Student: The target is a TfoX N-terminal domain-containing protein: MAASTDYLDFILDQLSNWKTIHYKRMFGCIGLYADDLMFGIVSKELLYFKVDESNKADYLAAGSEALKLFKNNSVVASFYEVPIEILEDANQVIAWAKVSLEIQKSKDKK

The starting binder is a nanobody, numbered sequentially along its chain: QVQLVESGGALVQPGGSLRLSCAASGFTVSKNVVRWYRQAPGKEREWVAYITARGGFKSYEDSVKGRFTISRDDARNTVYLQMNSLKPEDTAVYYCAKRSYEGGRLKSTSWGQGTQVTVSS

The two are predicted to dock like this:
């Protein structure tokens, strides 16, 4: 199921002091972009950010689980849940988003 | 000290309704996320619903959507779970919970003692 408009607006408000966030609706979820790079996904009223070895421990310590989609498990396995308690703390969610964007920037350069 | 006390569990017939209460102390329900979980016999505890502090957004597990409604009463510092159209598969001990974070880390989860809901003829 796609997320409600109110939930998306809340996420964008929480990130508003950091960057202009663009979004694109996709197969029942929403991709979140900064600097033309997808750093987040919204699915079923849950928020997920990009994770690698540099930030995975923070997500595990927060009690987060990986996003699982039936067909593309390896792609979405690099996205972990941002608990609603973290999302409601604008300073924390921005700090997490910055790291996820940097991960995508490092992968994009050649 | 964070404390959560569930009440309102009962034996009901299929199609019946119940309202569960989660009386909180040691924190303010309007300033915290409060979650409901349930555990059926022989199964793992599963998430049911939460209500957010900011925005008052409500979220539900797929099997209860349209039947259950989470709400809160700020004056009584209490969270509710209204359960309608109850089915035998809703039989479980229901728990409310609060997660406590420090510096972005989950430090603890505070659980209530649980309240038994039994749906059977």
């Amino acid at each position: 199921m796609a997320a409600s408009t109110d939930y998306l607006d809340f996420i964008l408000d929480q990130l508003s002091n950091w960057k202009t966030i663009h979004y694109k609706r996709m197969f029942g979820c929403i991709g979140l972009y900064a600097d033309d790079l997808m750093f987040g996904i919204v699915s079923k009223e849950l928020l997920y950010f990009k994770v690698d070895e540099s930030n995975k421990a923070d997500y595990l310590a927060a009690g987060s689980e990986a996003l699982k989609l039936f067909k593309n498990n390896s792609v979405v396995a690099s996205f972990y849940e941002v608990p609603i308690e973290i999302l409601e703390d604008a300073n924390q969610v921005i700090a997490w988003a910055k790291v996820s964007l940097e991960i995508q920037k490092s992968k994009d350069k050649k | 000290q964070v404390q959560l006390v569930e009440s309102g569990g009962a034996l009901v017939q299929p199609g019946g309704s119940l309202r569960l209460s989660c009386a909180a102390s040691g924190f303010t329900v309007s300033k915290n996320v409060v979650r409901w979980y349930r555990q059926a016999p022989g199964k793992e505890r599963e998430w049911v619903a939460y209500i957010t502090a900011r925005g008052g957004f409500k979220s539900y597990e797929d099997s209860v959507k349209g039947r259950f409604t989470i709400s809160r009463d700020d004056a009584r510092n209490t969270v509710y779970l209204q359960m309608n159209s109850l089915k035998p598969e809703d039989t479980a001990v229901y728990y409310c919970a609060k997660r406590s974070y420090e510096g972005g880390r989950l430090k603890s989860t505070s659980w209530g003692q649980g309240t038994q809901v039994t749906v059977s003829s």

Tutor: Every structure and effect on binding here is a computer prediction, not a measurement.

Student: The binder's Arg54, in CDR2, hydrogen-bonds to target Gln14 and, through its backbone, Glu88. Does the variant with lysine in place of Arg54 outperform the start?

Tutor: No, predicted binding is on par, so the start remains the current lead. Lysine loses Gln14 but touches target Phe10 and adds a bond to Glu88's backbone, perhaps an even trade.

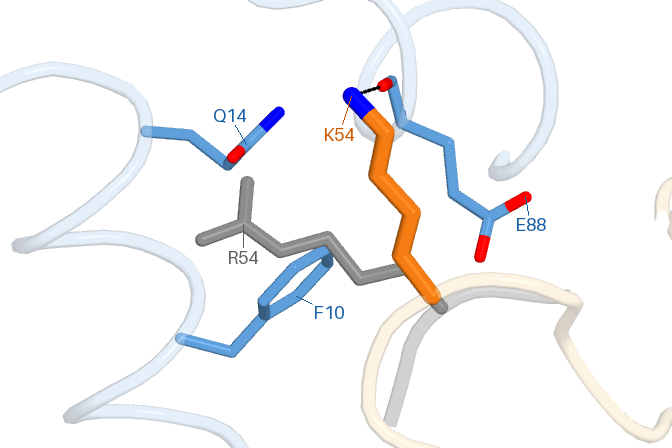
Lysine in place of Arg54 near target Phe10, Gln14 and Glu88, with the old side chain gray, the new orange and target residues blue. The close-ups each come from a single predicted structure, whose polar contacts are dashed; the text counts only contacts that most of the models share.

Student: Binder Gly55 has no steady contact, while Arg105, in CDR3, rests against target Ala61. Threonine in place of Gly55 with valine in place of Arg105: keep or toss?

Tutor: Keep both; predicted binding improves. Thr55 grazes target Phe10, and Val105 still meets Ala61. Binder Arg54 loses its hydrogen bonds, while Ser59 gains one to target Glu45, and binder Arg99 one to target Ala62's backbone. This variant alone cannot apportion the credit.

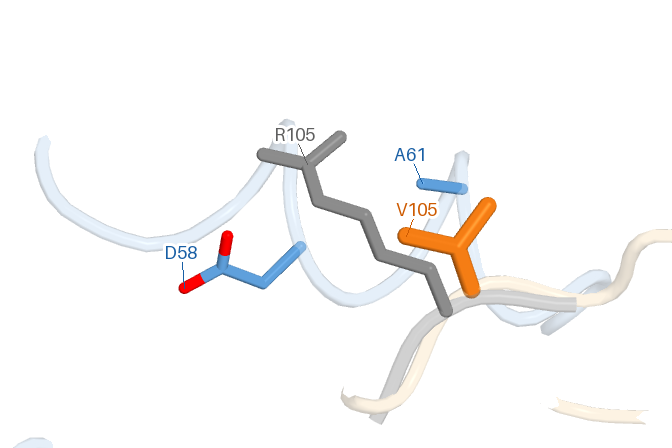
Valine in place of Arg105, near target Asp58 and Ala61.

Student: Binder Arg35, in CDR1, forms a salt bridge with target Glu85, and binder Phe57 lies against target Asp6, Tyr7 and Phe10. What would you anticipate from valine in place of Arg35 with lysine in place of Phe57?

Tutor: A large predicted decline, with no reliable placement of the binder. Losing the charge pair, the aromatic packing or both could be responsible.

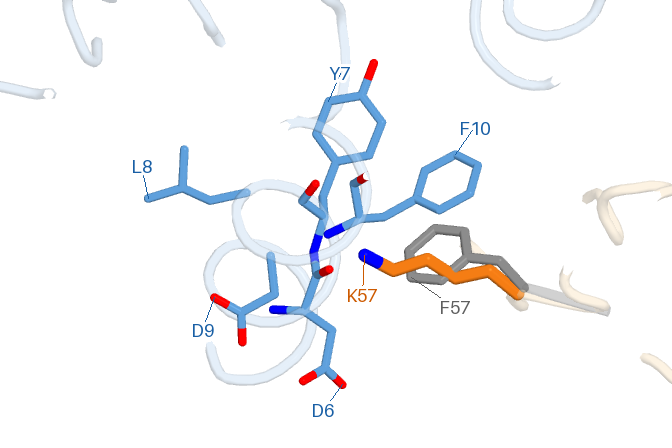
Lysine in place of Phe57, overlaid on the current lead's pose, near target Asp6, Tyr7 and Phe10.

Student: The backbone of binder Ala53 hydrogen-bonds to target Glu88. Does glycine in place of Ala53 strengthen the hold?

Tutor: Yes, modelled binding strengthens, making this the current lead. The bond stays, binder Arg54 regains its backbone bond to Glu88, and Thr55 settles against target Phe10. Glycine's flexibility may let the loop fit more closely.

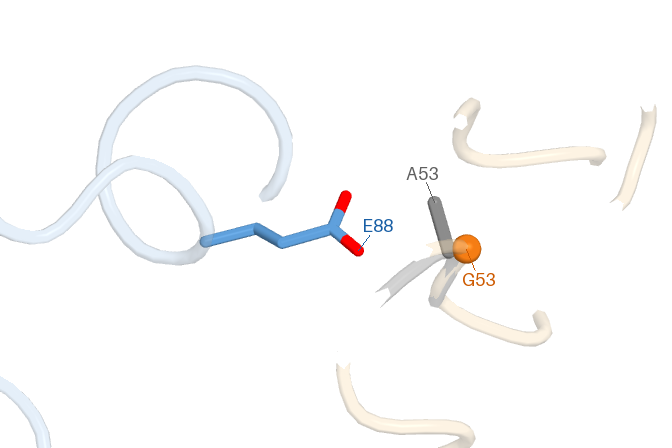
Glycine in place of Ala53, near target Glu88.

Student: Binder Val105 touches target Ala61. Does putting arginine back in place of Val105 beat the current lead?

Tutor: No, it is predicted to underperform. Arginine still reaches Ala61, but binder Arg99 loses its bond to target Ala62. A compact, uncharged side chain probably suits this small nonpolar patch better.

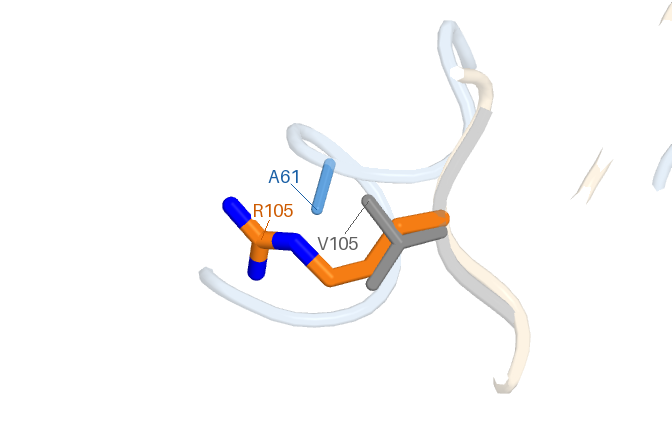
Arginine in place of Val105, near target Ala61.

Student: Binder Arg54 now leans on target Glu88 and hydrogen-bonds with it. Lysine in place of Arg54 in this setting: keep or toss?

Tutor: Either; computed binding is about the same, and the current lead stays. Lysine preserves the packing and the bond from its own backbone, which presumably needs no particular side-chain tip.

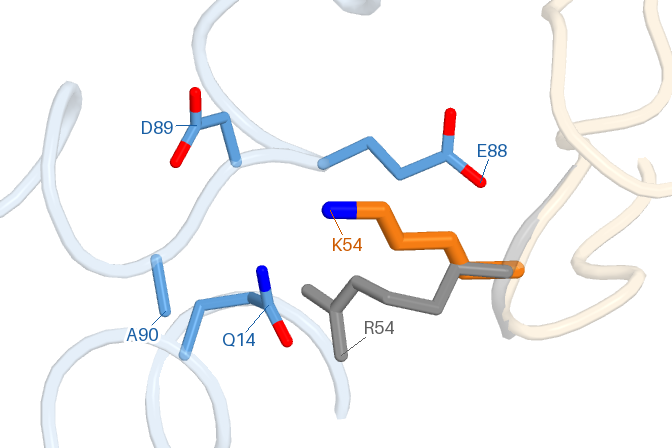
Lysine in place of Arg54, near target Gln14, Glu88 and Asp89.

Student: What would you expect from tryptophan in place of Val105, against target Ala61?

Tutor: A steep decline in predicted binding. Tryptophan also touches Ala61, so the contacts don't explain it, though its double ring may be too bulky here.

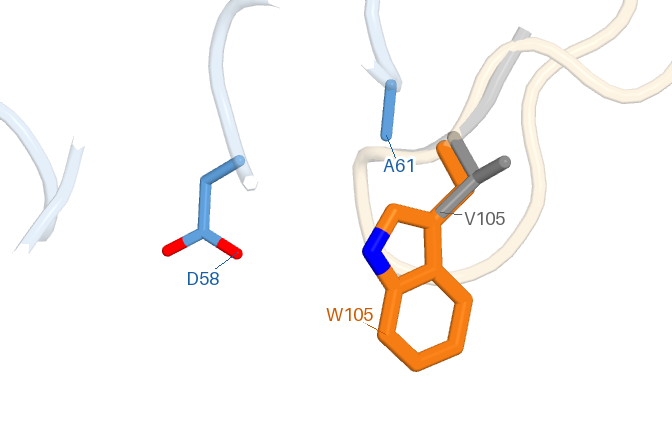
Tryptophan in place of Val105, near target Asp58 and Ala61.

Student: Gly103, in CDR3, only brushes target Gln92. Does threonine in place of Gly103 tighten binding?

Tutor: No, predicted binding weakens. The Gln92 contact stays faint, and elsewhere binder Lys65 loses a salt bridge to target Glu45. A branched side chain may restrict a loop shape that glycine allows.

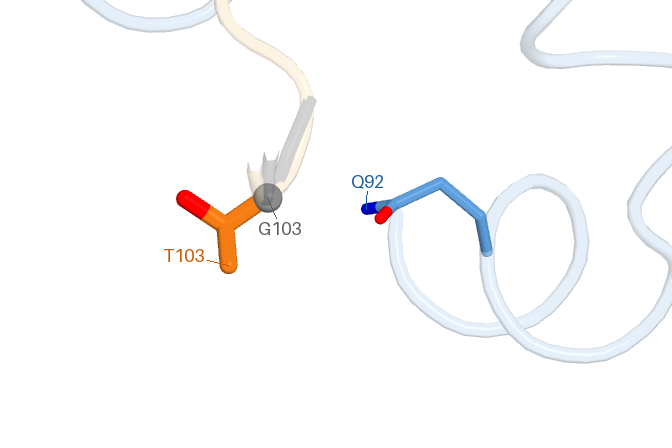
Threonine in place of Gly103, near target Gln92.

Student: Lys107, also in CDR3, makes no lasting target contact. Does glycine in place of Lys107 outperform the current lead?

Tutor: It does in the predictions, and the mutation is carried forward. Glycine makes no steady contact either, but binder Thr55 gains a hydrogen bond to target Glu88, binder Val33 meets that same glutamate, and a few other contacts disappear. The benefit looks indirect, perhaps through loop flexibility.

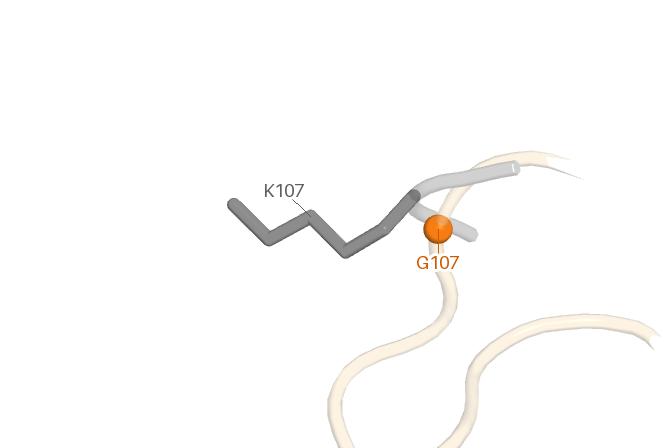
Glycine in place of Lys107, with no target residue close enough to draw.

Student: Val34, in CDR1, also lacks a steady target contact. Isoleucine in place of Val34: keep or toss?

Tutor: Either; modelled binding hardly changes, so valine stays. Isoleucine doesn't engage the target either, and the fold probably tolerates such a similar residue.

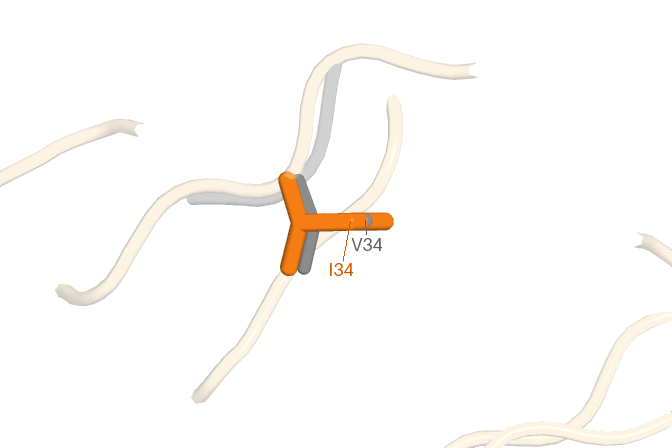
Isoleucine in place of Val34, with no target residue close enough to draw.

Student: Binder Arg54 bonds through its backbone to target Glu88, and binder Phe57 covers target Asp6, Tyr7 and Phe10. What should follow from leucine in place of Arg54 with isoleucine in place of Phe57?

Tutor: Much weaker predicted binding, with no trustworthy bound arrangement. Losing the flat ring against the target helix is a plausible cause, but the two mutations aren't separated here.

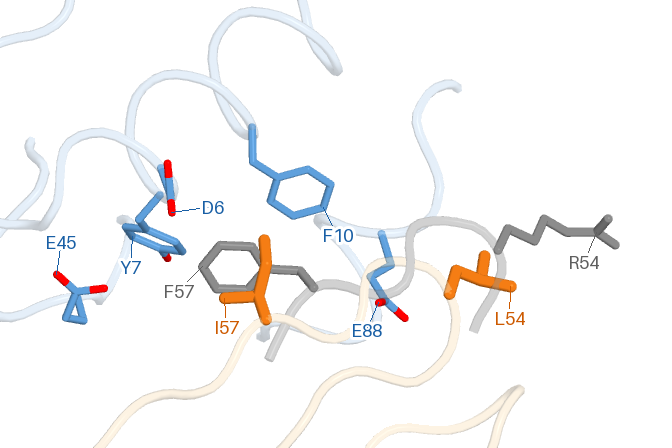
Leucine in place of Arg54 and isoleucine in place of Phe57, near target Asp6, Tyr7, Phe10 and Glu88.

Student: Arg99, in CDR3, touches target Ala62 and hydrogen-bonds to its backbone. Does aspartate in place of Arg99 strengthen the grip?

Tutor: No, computed binding gets weaker. Aspartate sits near target Glu85, where the two negative charges probably repel. Binder Tyr101 also trades its contacts with target Ile86 and Asp89 for Ala62 and Pro83.

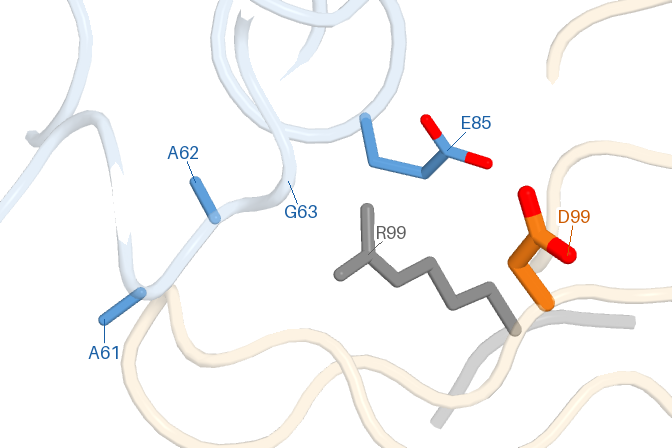
Aspartate in place of Arg99, near target Ala62 and Glu85.

Student: Leu106, in CDR3, nestles against target Ala62, Pro83 and Glu85. Is histidine in place of Leu106 better than the current lead?

Tutor: No, it is predicted to be far worse, and the binder cannot be placed with confidence. This largely nonpolar spot likely suits leucine's hydrocarbon better than a polar ring.

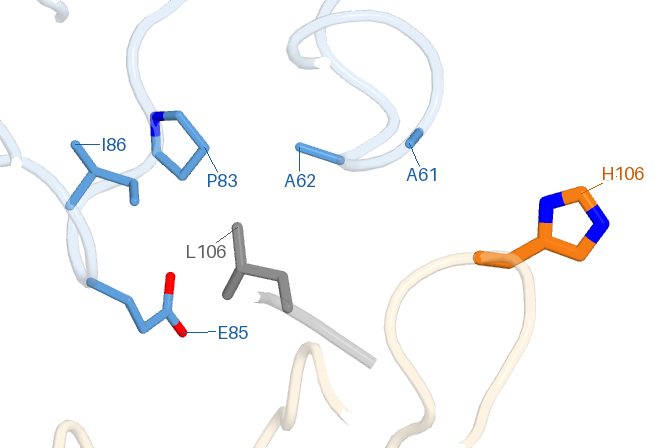
Histidine in place of Leu106, overlaid on the current lead's pose, near target Ala62, Pro83 and Glu85.

Student: Binder Gly53 and Arg54 both offer backbone hydrogen bonds to target Glu88. Serine in place of Gly53 with lysine in place of Arg54: keep or toss?

Tutor: Toss; predicted binding worsens. Both backbone bonds survive and serine adds another bond to Glu88, but binder Thr55 loses its bonds there. Lysine was neutral in earlier leads, so crowding by serine is the likelier cause, though it isn't tested alone.

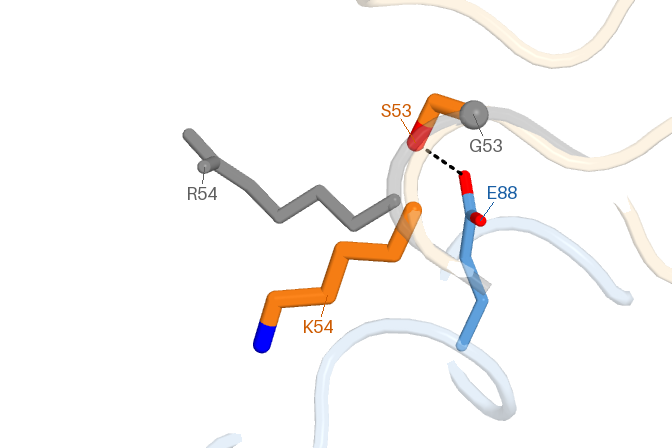
Serine in place of Gly53 and lysine in place of Arg54, near target Glu88.

Student: Tyr50, in CDR2, presses against target Ile84. What do you anticipate with isoleucine in place of Tyr50?

Tutor: A decline in modelled binding. Isoleucine still touches Ile84, so no lost contact explains it; tyrosine's broad ring may simply cover it better.

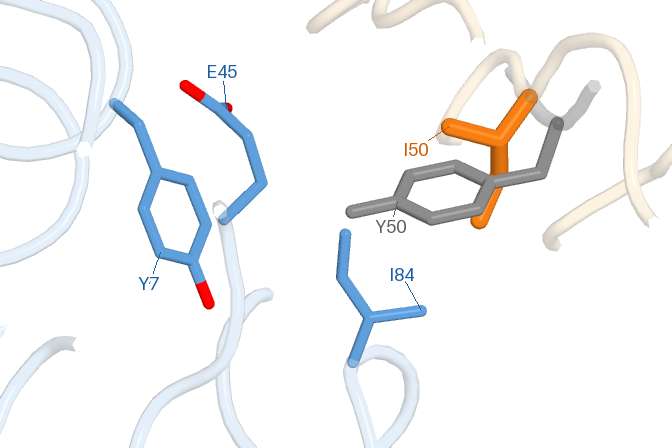
Isoleucine in place of Tyr50, near target Tyr7, Glu45 and Ile84.

Student: Does leucine in place of Phe57, on its own, strengthen the hold on target Asp6, Tyr7 and Phe10?

Tutor: No, predicted binding is far weaker. Leucine keeps Tyr7 and Phe10 but loses Asp6, and binder Thr55 loses its backbone bond to target Glu88. Being hydrophobic seems insufficient without the ring's size and shape.

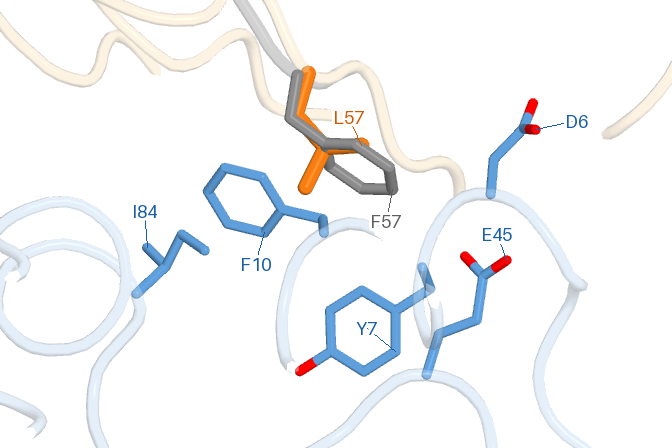
Leucine in place of Phe57, near target Asp6, Tyr7 and Phe10.

Student: Ser59, in CDR2, hydrogen-bonds to Glu45 in a target loop. Does isoleucine in place of Ser59 outperform the current lead?

Tutor: No, it falls far short in the predictions. Isoleucine touches target Tyr7, and binder Lys65 regains its salt bridge to Glu45, but serine's bond is gone. A small hydroxyl probably fits beside that carboxylate better than a bulky hydrocarbon.

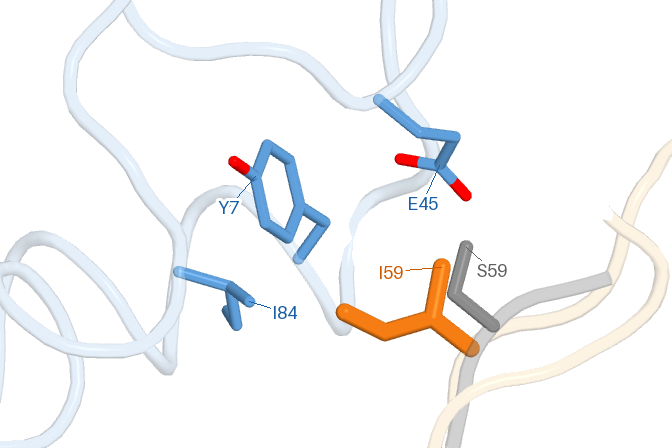
Isoleucine in place of Ser59, near target Tyr7, Glu45 and Ile84.

Student: Which variant ranks best overall?

Tutor: The one with glycine in place of Ala53, threonine in place of Gly55, valine in place of Arg105 and glycine in place of Lys107. It is predicted to bind far better than the start, with a confidently modelled interface.

Its sequence is: QVQLVESGGALVQPGGSLRLSCAASGFTVSKNVVRWYRQAPGKEREWVAYITGRTGFKSYEDSVKGRFTISRDDARNTVYLQMNSLKPEDTAVYYCAKRSYEGGVLGSTSWGQGTQVTVSS

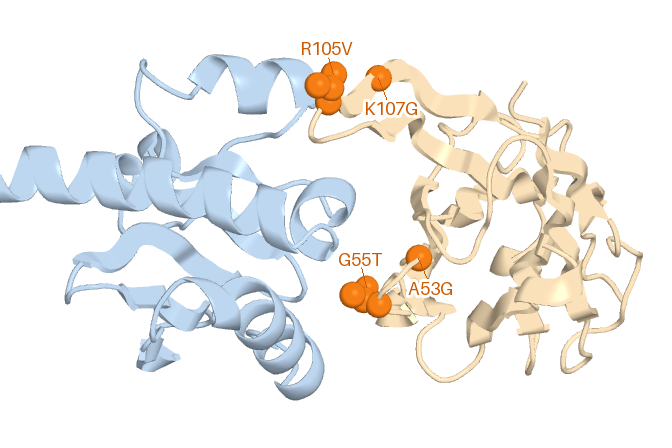
The whole final complex, with the target pale blue, the binder pale orange and side chains that differ from the start as orange spheres.

Student: So what does this target want from a binder?

Tutor: The predictions favor aromatic rings against its helices: binder Phe57 on target Asp6, Tyr7 and Phe10, and binder Tyr50 on target Ile84. They also favor aliphatic side chains in CDR3, with Val105 on target Ala61 and Leu106 against target Ala62, Pro83 and Glu85.

The target's acidic residues take polar partners. Glu88 accepts hydrogen bonds from the binder backbone at positions 53 to 55, with glycine preferred at 53. Target Glu45 pairs with binder Ser59, target Asp89 with binder Tyr101, and target Glu85 with binder Arg35, though no variant isolates those last two pairs. Glycine is also favored at binder positions 103 and 107, while positions 34 and 54 tolerate conservative mutations.

The predictions argue against negative charge at binder position 99, bulk at 105, a polar ring at 106, a larger hydrophobic residue at 59, and giving up the ring at 57.